# Substitutions in an antibody Fv against a DUF1036 domain-containing protein

The target is a DUF1036 domain-containing protein from Mycobacteriales.

Target sequence: MPWLAFHNNYGLPVSVAVMQVDSDACGGEYGGWATHGWWNLNPGESKTAIWTKYDAAYYYAKASNGAWWGDVNGPRVYVNPYYRFDSCLLIGTSTWDVVKMRRVGVGSFLFNTHTVNLNP

Starting Fv, numbered sequentially along each chain: VH: QVQLVQSGAEVKKPGASVKVSCKASGYTFTSHDIHWVRQAPGQGLEWMGRIEPRGGMTKYAPRLQDRVTMTRDTSTSTVYMELSSLRSEDTAVYYCARAKTHGTGYWGQGTTVTVSS VL: DVVMTQSPLSLPVTLGQPASISCKSSQSLLMGFDHSNLNWFQQRPGQSPRRLIYRASRRVSGVPDRFSGSGSGTDFTLKISRVEAEDVGVYYCMQNLDFPFTFGQGTRLEIK

This is the structural model for those sequences.
Amino acid sequence: MPWLAFHNNYGLPVSVAVMQVDSDACGGEYGGWATHGWWNLNPGESKTAIWTKYDAAYYYAKASNGAWWGDVNGPRVYVNPYYRFDSCLLIGTSTWDVVKMRRVGVGSFLFNTHTVNLNP
Amino acid sequence: QVQLVQSGAEVKKPGASVKVSCKASGYTFTSHDIHWVRQAPGQGLEWMGRIEPRGGMTKYAPRLQDRVTMTRDTSTSTVYMELSSLRSEDTAVYYCARAKTHGTGYWGQGTTVTVSS
Amino acid sequence: DVVMTQSPLSLPVTLGQPASISCKSSQSLLMGFDHSNLNWFQQRPGQSPRRLIYRASRRVSGVPDRFSGSGSGTDFTLKISRVEAEDVGVYYCMQNLDFPFTFGQGTRLEIK
Repeated sequence: MPWLAFHNNYGLPVSVAVMQVDSDACGGEYGGWATHGWWNLNPGESKTAIWTKYDAAYYYAKASNGAWWGDVNGPRVYVNPYYRFDSCLLIGTSTWDVVKMRRVGVGSFLFNTHTVNLNP
Repeated sequence: QVQLVQSGAEVKKPGASVKVSCKASGYTFTSHDIHWVRQAPGQGLEWMGRIEPRGGMTKYAPRLQDRVTMTRDTSTSTVYMELSSLRSEDTAVYYCARAKTHGTGYWGQGTTVTVSS
Repeated sequence: DVVMTQSPLSLPVTLGQPASISCKSSQSLLMGFDHSNLNWFQQRPGQSPRRLIYRASRRVSGVPDRFSGSGSGTDFTLKISRVEAEDVGVYYCMQNLDFPFTFGQGTRLEIK
């Protein structure tokens, strides 16, 4: 079962938020997905973020200069711009930012960890 | 059970400031944002901004951000909206509201602010 | 800013007949995969607004089931299956996806 990890291949610190299926904590009106942030990575740093038994997850990453990693066609997800957070997709928070996340496939029996490289 | 009780009506002159209070009860004050919405006579609703009461973080409508300040006092479960450099077009009913994307919305009773010379 | 456009702005209705109010947003209001951040409010004469519908189609607890919301993305509708005298007032749609939150112009529902 895979871990999802991130590697900062960008010249500035990068912060990462993720979204994964979690029907136990975030079922019903909460949308079925848990949201988590932030993993902060200095240049060249890698961090393991989440474990998932599902074959896909979503992520968003940002740097202080306005650079971001996501998908302009991806699902909109709330993130807390100021603090660490653990929440659900459909828990509306009027103080949070909306970001567009990118899908990542994490299933592979050949690897224990799937690493996303955050490139320029 | 959930209540938002606002301060009383105010009459102000142009150039003055007004500070409206909104006291929350019946829920955990720091668990929900408070929004301010105003309504000029015979007009629709205008969102002014909101305050996150745990950390005091604010967002303001760009049209008003130079003149509006929102604060809170967690010890009294009260939020405040202050609008400065008042003009006649600021004459309105000012509402505080507890906004969440699901569940019931709760609005204060409204505070009439009249700006006249 | 996300512009919310309501039609009609004035809606005279005969008691017991259906009513329908349209709301269009200048950008998609989708959150996540299939939910839209669109609310409907009712303001009766002399009263504070109250929320009727959230996430485009979910009735707030205590709202009669003659009120229903539909639509997704940019096009939304509030329907009243049988208008009652107590339904007189102004109806607003509001988006709560992006700051600043924005309201439609309002639709005045009157009994003719």

All structures and binding effects described here are computed predictions, not measurements.

## VL Gly32→Arg and VL Asn37→Asp

The Arg32/Asp37 mutant scores below the starting design, which remains the running best. Originally, VL Gly32 hydrogen-bonds backbone to backbone with target Arg76, and VL Asn37 hydrogen-bonds to target Tyr78. The mutant cannot be placed reliably, so repulsion between the new arginine and target Arg76 is only a possibility.

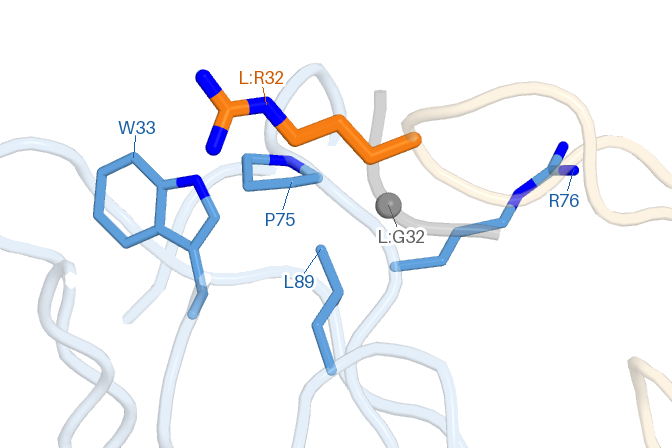
VL Gly32→Arg, old residue in gray and new in orange, with target Trp33, Pro75, Arg76 and Leu89 in blue. Each close-up shows one of several predicted models, with close polar atoms joined by dashes; only those that persist from model to model count as bonds in the text.

## VL Gly32→Asn and VL Asn37→Ile

Asparagine and isoleucine at the same positions also score below the running best, again without a dependable model of the complex. Neither is charged, so charge alone cannot explain both results. Losing glycine's backbone freedom or the bond to target Tyr78 could.

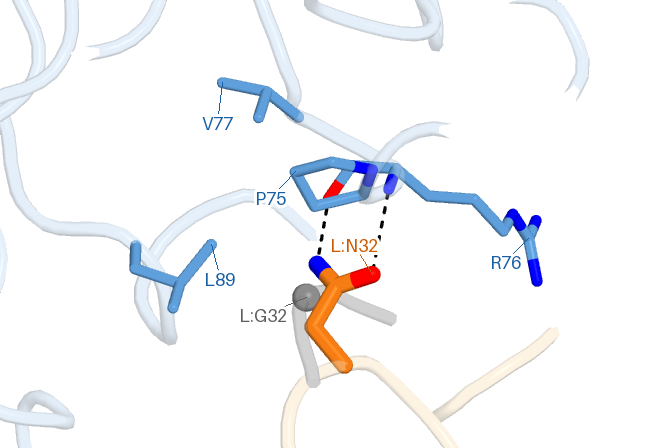
VL Gly32→Asn beside target Pro75, Arg76, Val77 and Leu89.

## VL Leu97→Phe

Phenylalanine at VL 97 scores below the running best. The CDR-L3 leucine rests against target Arg76 and Val98. Where the ring would sit is uncertain, but since both residues are hydrophobic, size or shape is the likely problem.

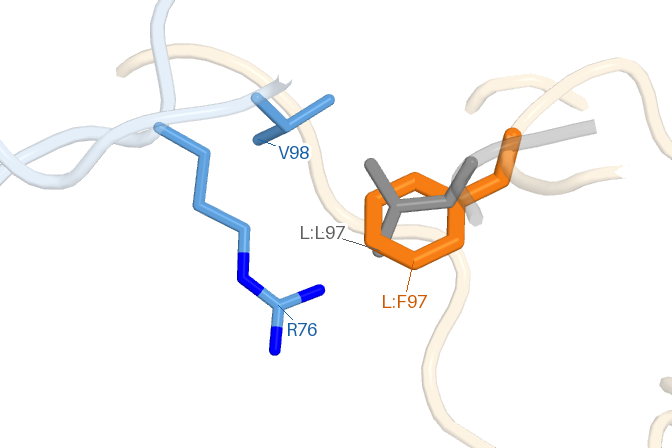
VL Leu97→Phe with target Arg76 and Val98.

## VL Leu30→Val and VL Met31→Leu

Together, Val30 and Leu31 score far above the running best, and both are carried forward. VL Leu30 made a backbone hydrogen bond to target Arg76, which valine only grazes in this model. VL Met31 lay across target Arg76, Val77, Tyr78 and Val98, whereas leucine concentrates on Tyr78. Elsewhere, VH Lys59 gains a salt bridge to target Asp97.

The sparser local contacts do not explain so large a gain. The pair may let CDR-L1 seat the whole Fv better, but neither substitution can be credited alone.

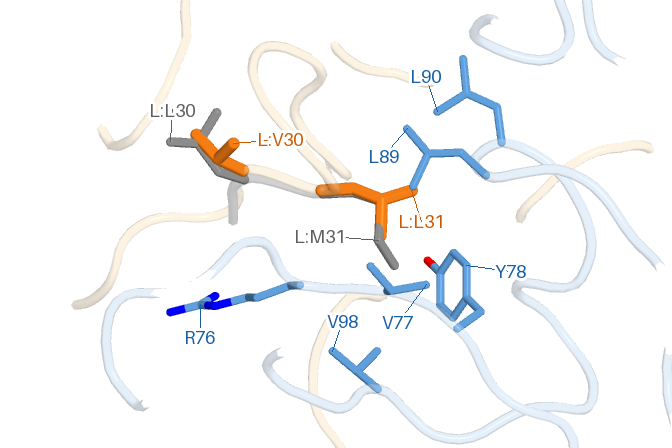
VL Leu30→Val and Met31→Leu among target Arg76, Val77, Tyr78, Leu89, Leu90 and Val98.

## VH Asp33→His and VL His35→Tyr

With VH His33 and VL Tyr35, the Fv scores far below the running best. The aspartate hydrogen-bonded to target Thr95, including its backbone, and VL His35 leaned on target Leu90. No trustworthy arrangement emerges for the mutant; either larger side chain might crowd its site.

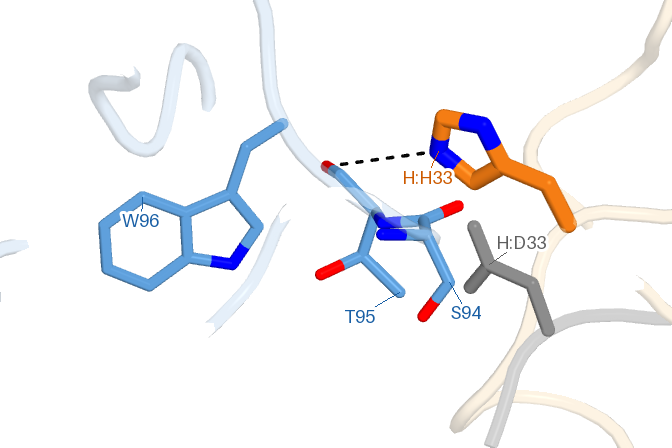
VH Asp33→His near target Ser94, Thr95 and Trp96.

## VL Gly32→Pro and VL His35→Pro

This double proline mutant scores far below the running best. Its placement is unresolved, but proline lacks an amide hydrogen and restricts the backbone. That could distort CDR-L1, disrupting both the bond from VL Gly32 to target Arg76 and the contact from VL His35 to target Leu90.

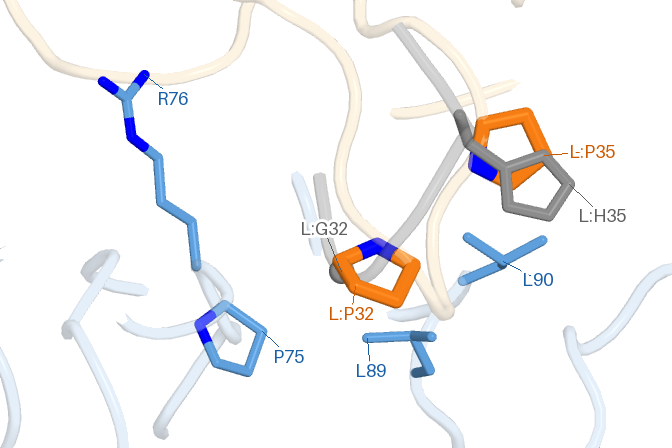
VL Gly32→Pro and His35→Pro laid onto the earlier design's pose, with target Pro75, Arg76, Leu89 and Leu90.

## VL Phe33→Tyr and VL Asn96→Ala

Pairing Tyr33 with Ala96 gives a score far below the running best. VL Phe33 nestles among target Met19, Trp33, Tyr58 and Pro75, while VL Asn96 only brushes target Tyr78. Burying a hydroxyl in that largely nonpolar patch may be costly, though there is no reliable structure to check and the alanine may contribute.

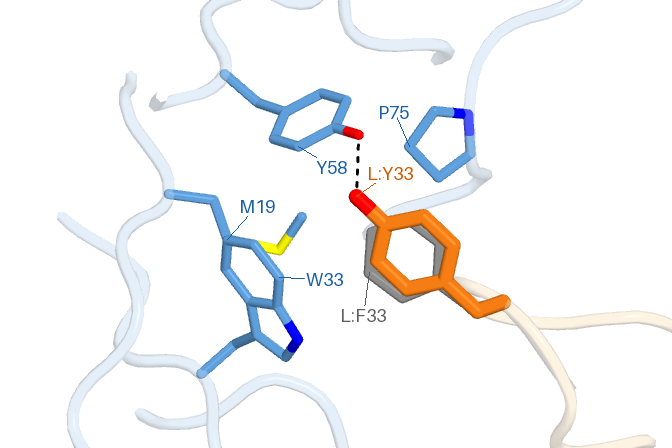
VL Phe33→Tyr with target Met19, Trp33, Tyr58 and Pro75.

## VH Asp33→Glu and VH Thr58→Asp

The Glu33/Asp58 mutant scores below the running best. The longer glutamate still touches target Thr95 but hydrogen-bonds to target Ser94 instead. VH 58 loses its faint contact with target Tyr82, and VH Met57 now meets target Thr95. The new contacts may not repay the lost bonds to Thr95.

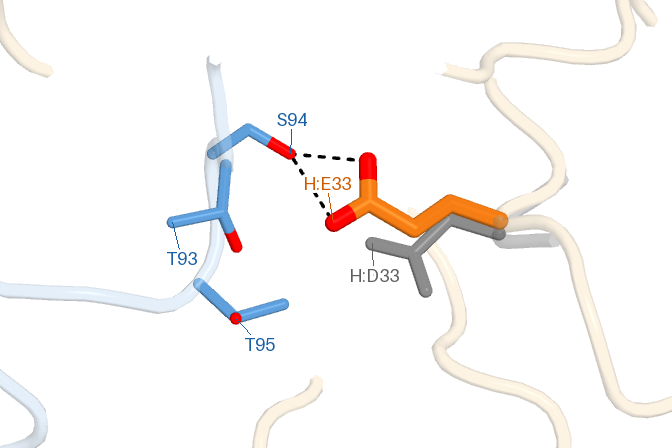
VH Asp33→Glu with target Thr93, Ser94 and Thr95, the old binder laid onto the new pose.

## VH Arg54→Trp and VL Phe99→Trp

Tryptophans at VH 54 and VL 99 score far below the running best. The arginine lay against target Tyr83, and the phenylalanine skimmed target Trp96. An indole may be too bulky at either site, but the predicted complex is too uncertain to say.

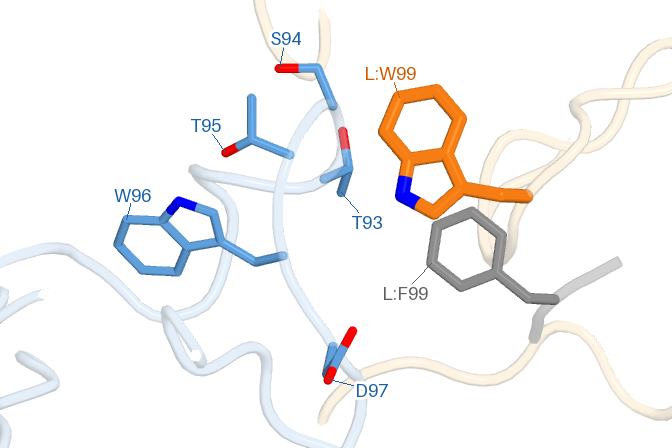
VL Phe99→Trp beside the target stretch from Thr93 to Asp97.

## VL Asn37→Ile

On its own, Ile37 scores above the running best and is kept. The hydrogen bond to target Tyr78 gives way to a glancing contact. Meanwhile VL Leu97 settles against that tyrosine, VL Leu31 reaches target Leu89, and VL Asp98 forms a salt bridge with target Arg76.

These gains apparently outweigh the lost bond. The result also casts suspicion on VL Asn32 in the earlier mutant containing Ile37, although the background differs.

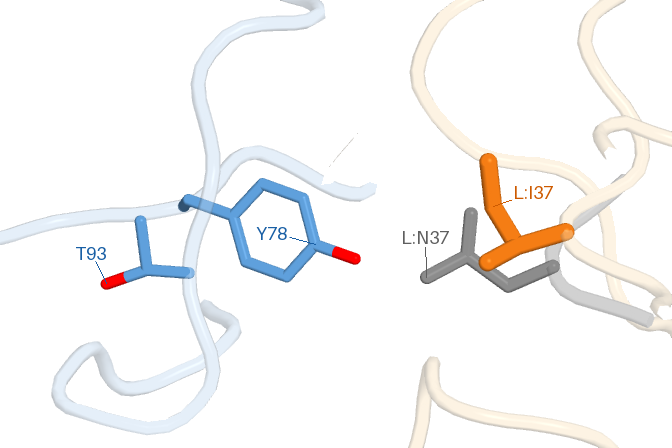
VL Asn37→Ile with target Tyr78 and Thr93.

## VL Asp98→Glu

Glutamate at VL 98 scores about level with the running best, so aspartate stays. Either acid forms the salt bridge to target Arg76, suggesting that length matters little here. A new contact between VH Thr101 and target Thr93 brings no evident benefit.

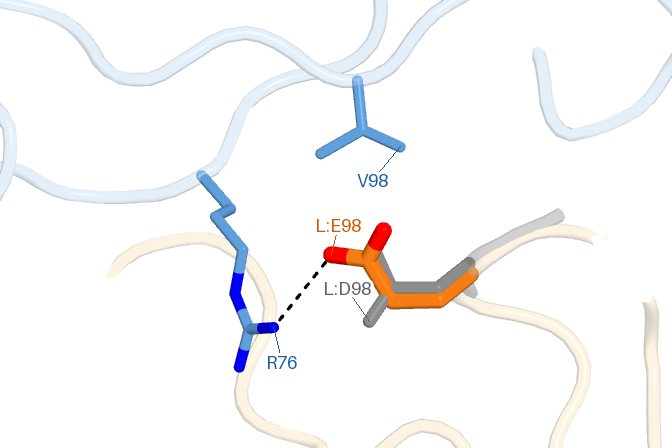
VL Asp98→Glu beside target Arg76 and Val98.

## VH Lys100→Asp and VH Thr101→His

The CDR-H3 pair Asp100/His101 scores above the running best and is carried forward. VH Lys100 had no consistent target contact, and aspartate only just reaches target Thr93. VH Thr101 grazed target Leu90 and Gly92, whereas histidine lies against Ile91 and hydrogen-bonds through its backbone to Thr93.

Nearby, VH Asp33 loses hydrogen bonds to target Ser94 and the Thr95 backbone, and VH His35 trades a hydrogen bond to Ser94 for packing. VL Asn96 gains a bond to that serine, and VL Leu31 meets target Leu90. A closer fit along this target loop plausibly explains the gain, though the substitutions are not tested separately.

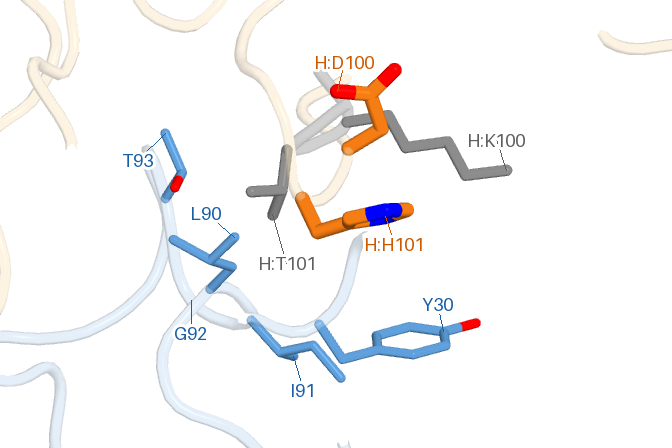
VH Lys100→Asp and Thr101→His with target Tyr30, Leu90, Ile91, Gly92 and Thr93.

## VH Glu52→Met and VL Gly32→Ser

Combining VH Met52 with VL Ser32 drops the score far below the running best. Methionine keeps the contact with target Tyr82, and serine keeps the backbone bond to target Arg76 while touching Leu89. VL Leu31 shifts from target Leu90 to Arg76. These modest changes do not account for the size of the drop.

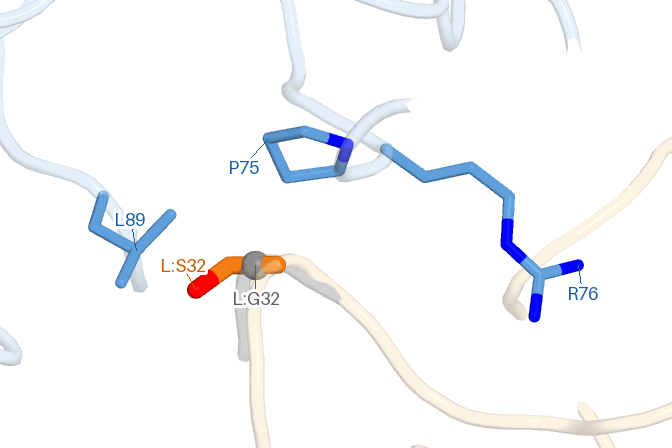
VL Gly32→Ser near target Pro75, Arg76 and Leu89.

## VL Gly32→Met and VL Phe101→Tyr

The Met32/Tyr101 mutant scores far below the running best. Methionine retains the backbone bond and spreads over target Met19, Trp33, Pro75, Val77 and Leu89. However, VL Phe33 loses target Met19 and Trp33, suggesting that the neighbors compete for one patch.

VL Leu31 again swaps target Leu90 for Arg76, and VL 101 loosens its contact with target Ser94. A new backbone bond from VH Gly55 to target Tyr83 evidently does not compensate.

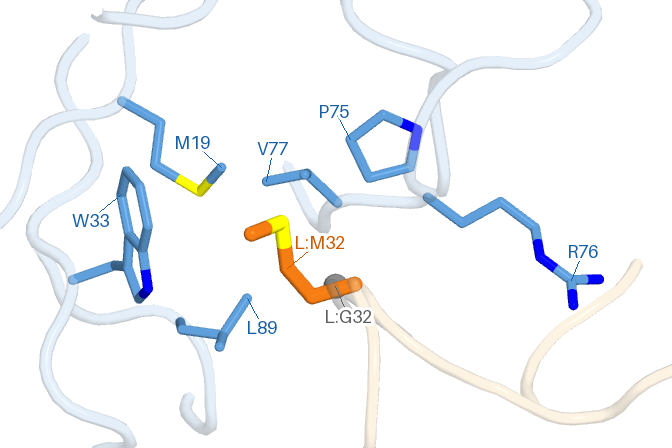
VL Gly32→Met among target Met19, Trp33, Pro75, Arg76, Val77 and Leu89.

## VH Asp33→Leu and VH Gly103→Tyr

With Leu33 and Tyr103, the Fv scores below the running best. Leucine hardly reaches target Thr95, where aspartate sat snugly, and tyrosine loses glycine's light contact with target Thr93 and Ser94.

VH His35 and VL Asn96 also give up interactions with target Ser94, and VL Leu31 leaves target Leu90. Loosening this loop seems to outweigh new hydrogen bonds to target Tyr83 and Tyr78.

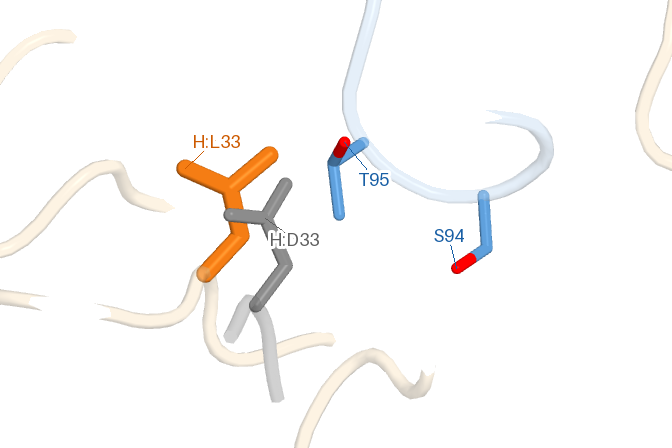
VH Asp33→Leu with target Ser94 and Thr95.

## VL Gly32→Tyr and VL Arg55→Tyr

Tyrosines at VL 32 and 55 score far below the running best. Glycine bonded to the target Arg76 backbone, while VL Arg55 formed a salt bridge with target Glu29 and touched Leu90. Without a credible model of the mutant, crowding at VL 32 and the lost charge both remain plausible causes.

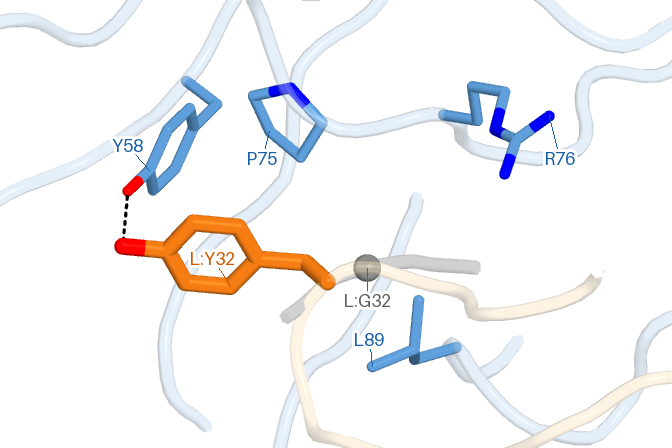
VL Gly32→Tyr near target Tyr58, Pro75, Arg76 and Leu89.

## VH Asp33→Ser and VL Phe101→Leu

VH Ser33 with VL Leu101 scores on a par with the running best and is not adopted. Serine keeps the target Thr95 contact and adds a hydrogen bond. Leucine largely withdraws from target Ser94 as VL Phe99 moves in. VL Asn96 gains contacts with target Tyr78 and Thr93, but VL Asp98 loses its salt bridge, so the changes appear to cancel.

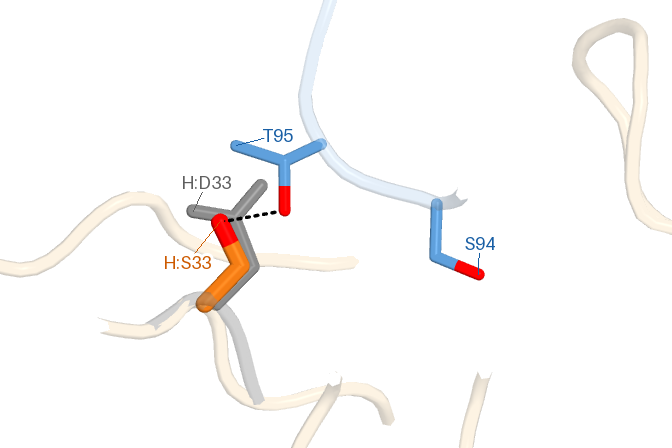
VH Asp33→Ser beside target Ser94 and Thr95.

## The overall best and what the predictions favor

The best design carries VL Leu30→Val, Met31→Leu and Asn37→Ile with VH Lys100→Asp and Thr101→His. It scores far above the start, and its interface is confidently predicted.

Final sequence: VH: QVQLVQSGAEVKKPGASVKVSCKASGYTFTSHDIHWVRQAPGQGLEWMGRIEPRGGMTKYAPRLQDRVTMTRDTSTSTVYMELSSLRSEDTAVYYCARADHHGTGYWGQGTTVTVSS VL: DVVMTQSPLSLPVTLGQPASISCKSSQSLVLGFDHSILNWFQQRPGQSPRRLIYRASRRVSGVPDRFSGSGSGTDFTLKISRVEAEDVGVYYCMQNLDFPFTFGQGTRLEIK

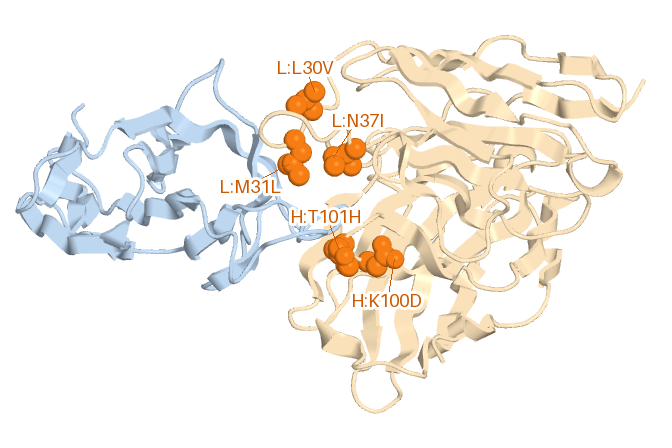
The final complex, target in pale blue and binder in pale orange, with side chains that differ from the start as orange spheres.

The predictions favor a CDR-L1 backbone that hydrogen-bonds to target Arg76, with leucine at VL 31 covering target Val77, Tyr78, Leu89 and Leu90, and phenylalanine at VL 33 against target Met19, Trp33, Tyr58 and Pro75. Near target Tyr78, they prefer aliphatic side chains at VL 37 and 97.

Along target Ile91 to Thr95, they favor the VH Asp100/His101 pair and a short polar residue at VH 33. Complementary charges complete the modelled interface: VL Arg55 and Arg58 for target Glu29, VH Lys59 for target Asp97, and either acid at VL 98 for target Arg76.

The predictions argue against replacing VL Gly32, since every such mutant scores lower, although each carries a second substitution. The same caveat applies to avoiding a hydroxyl at VL 33, bulkier residues at VH 33, and tryptophan at VH 54 or VL 99.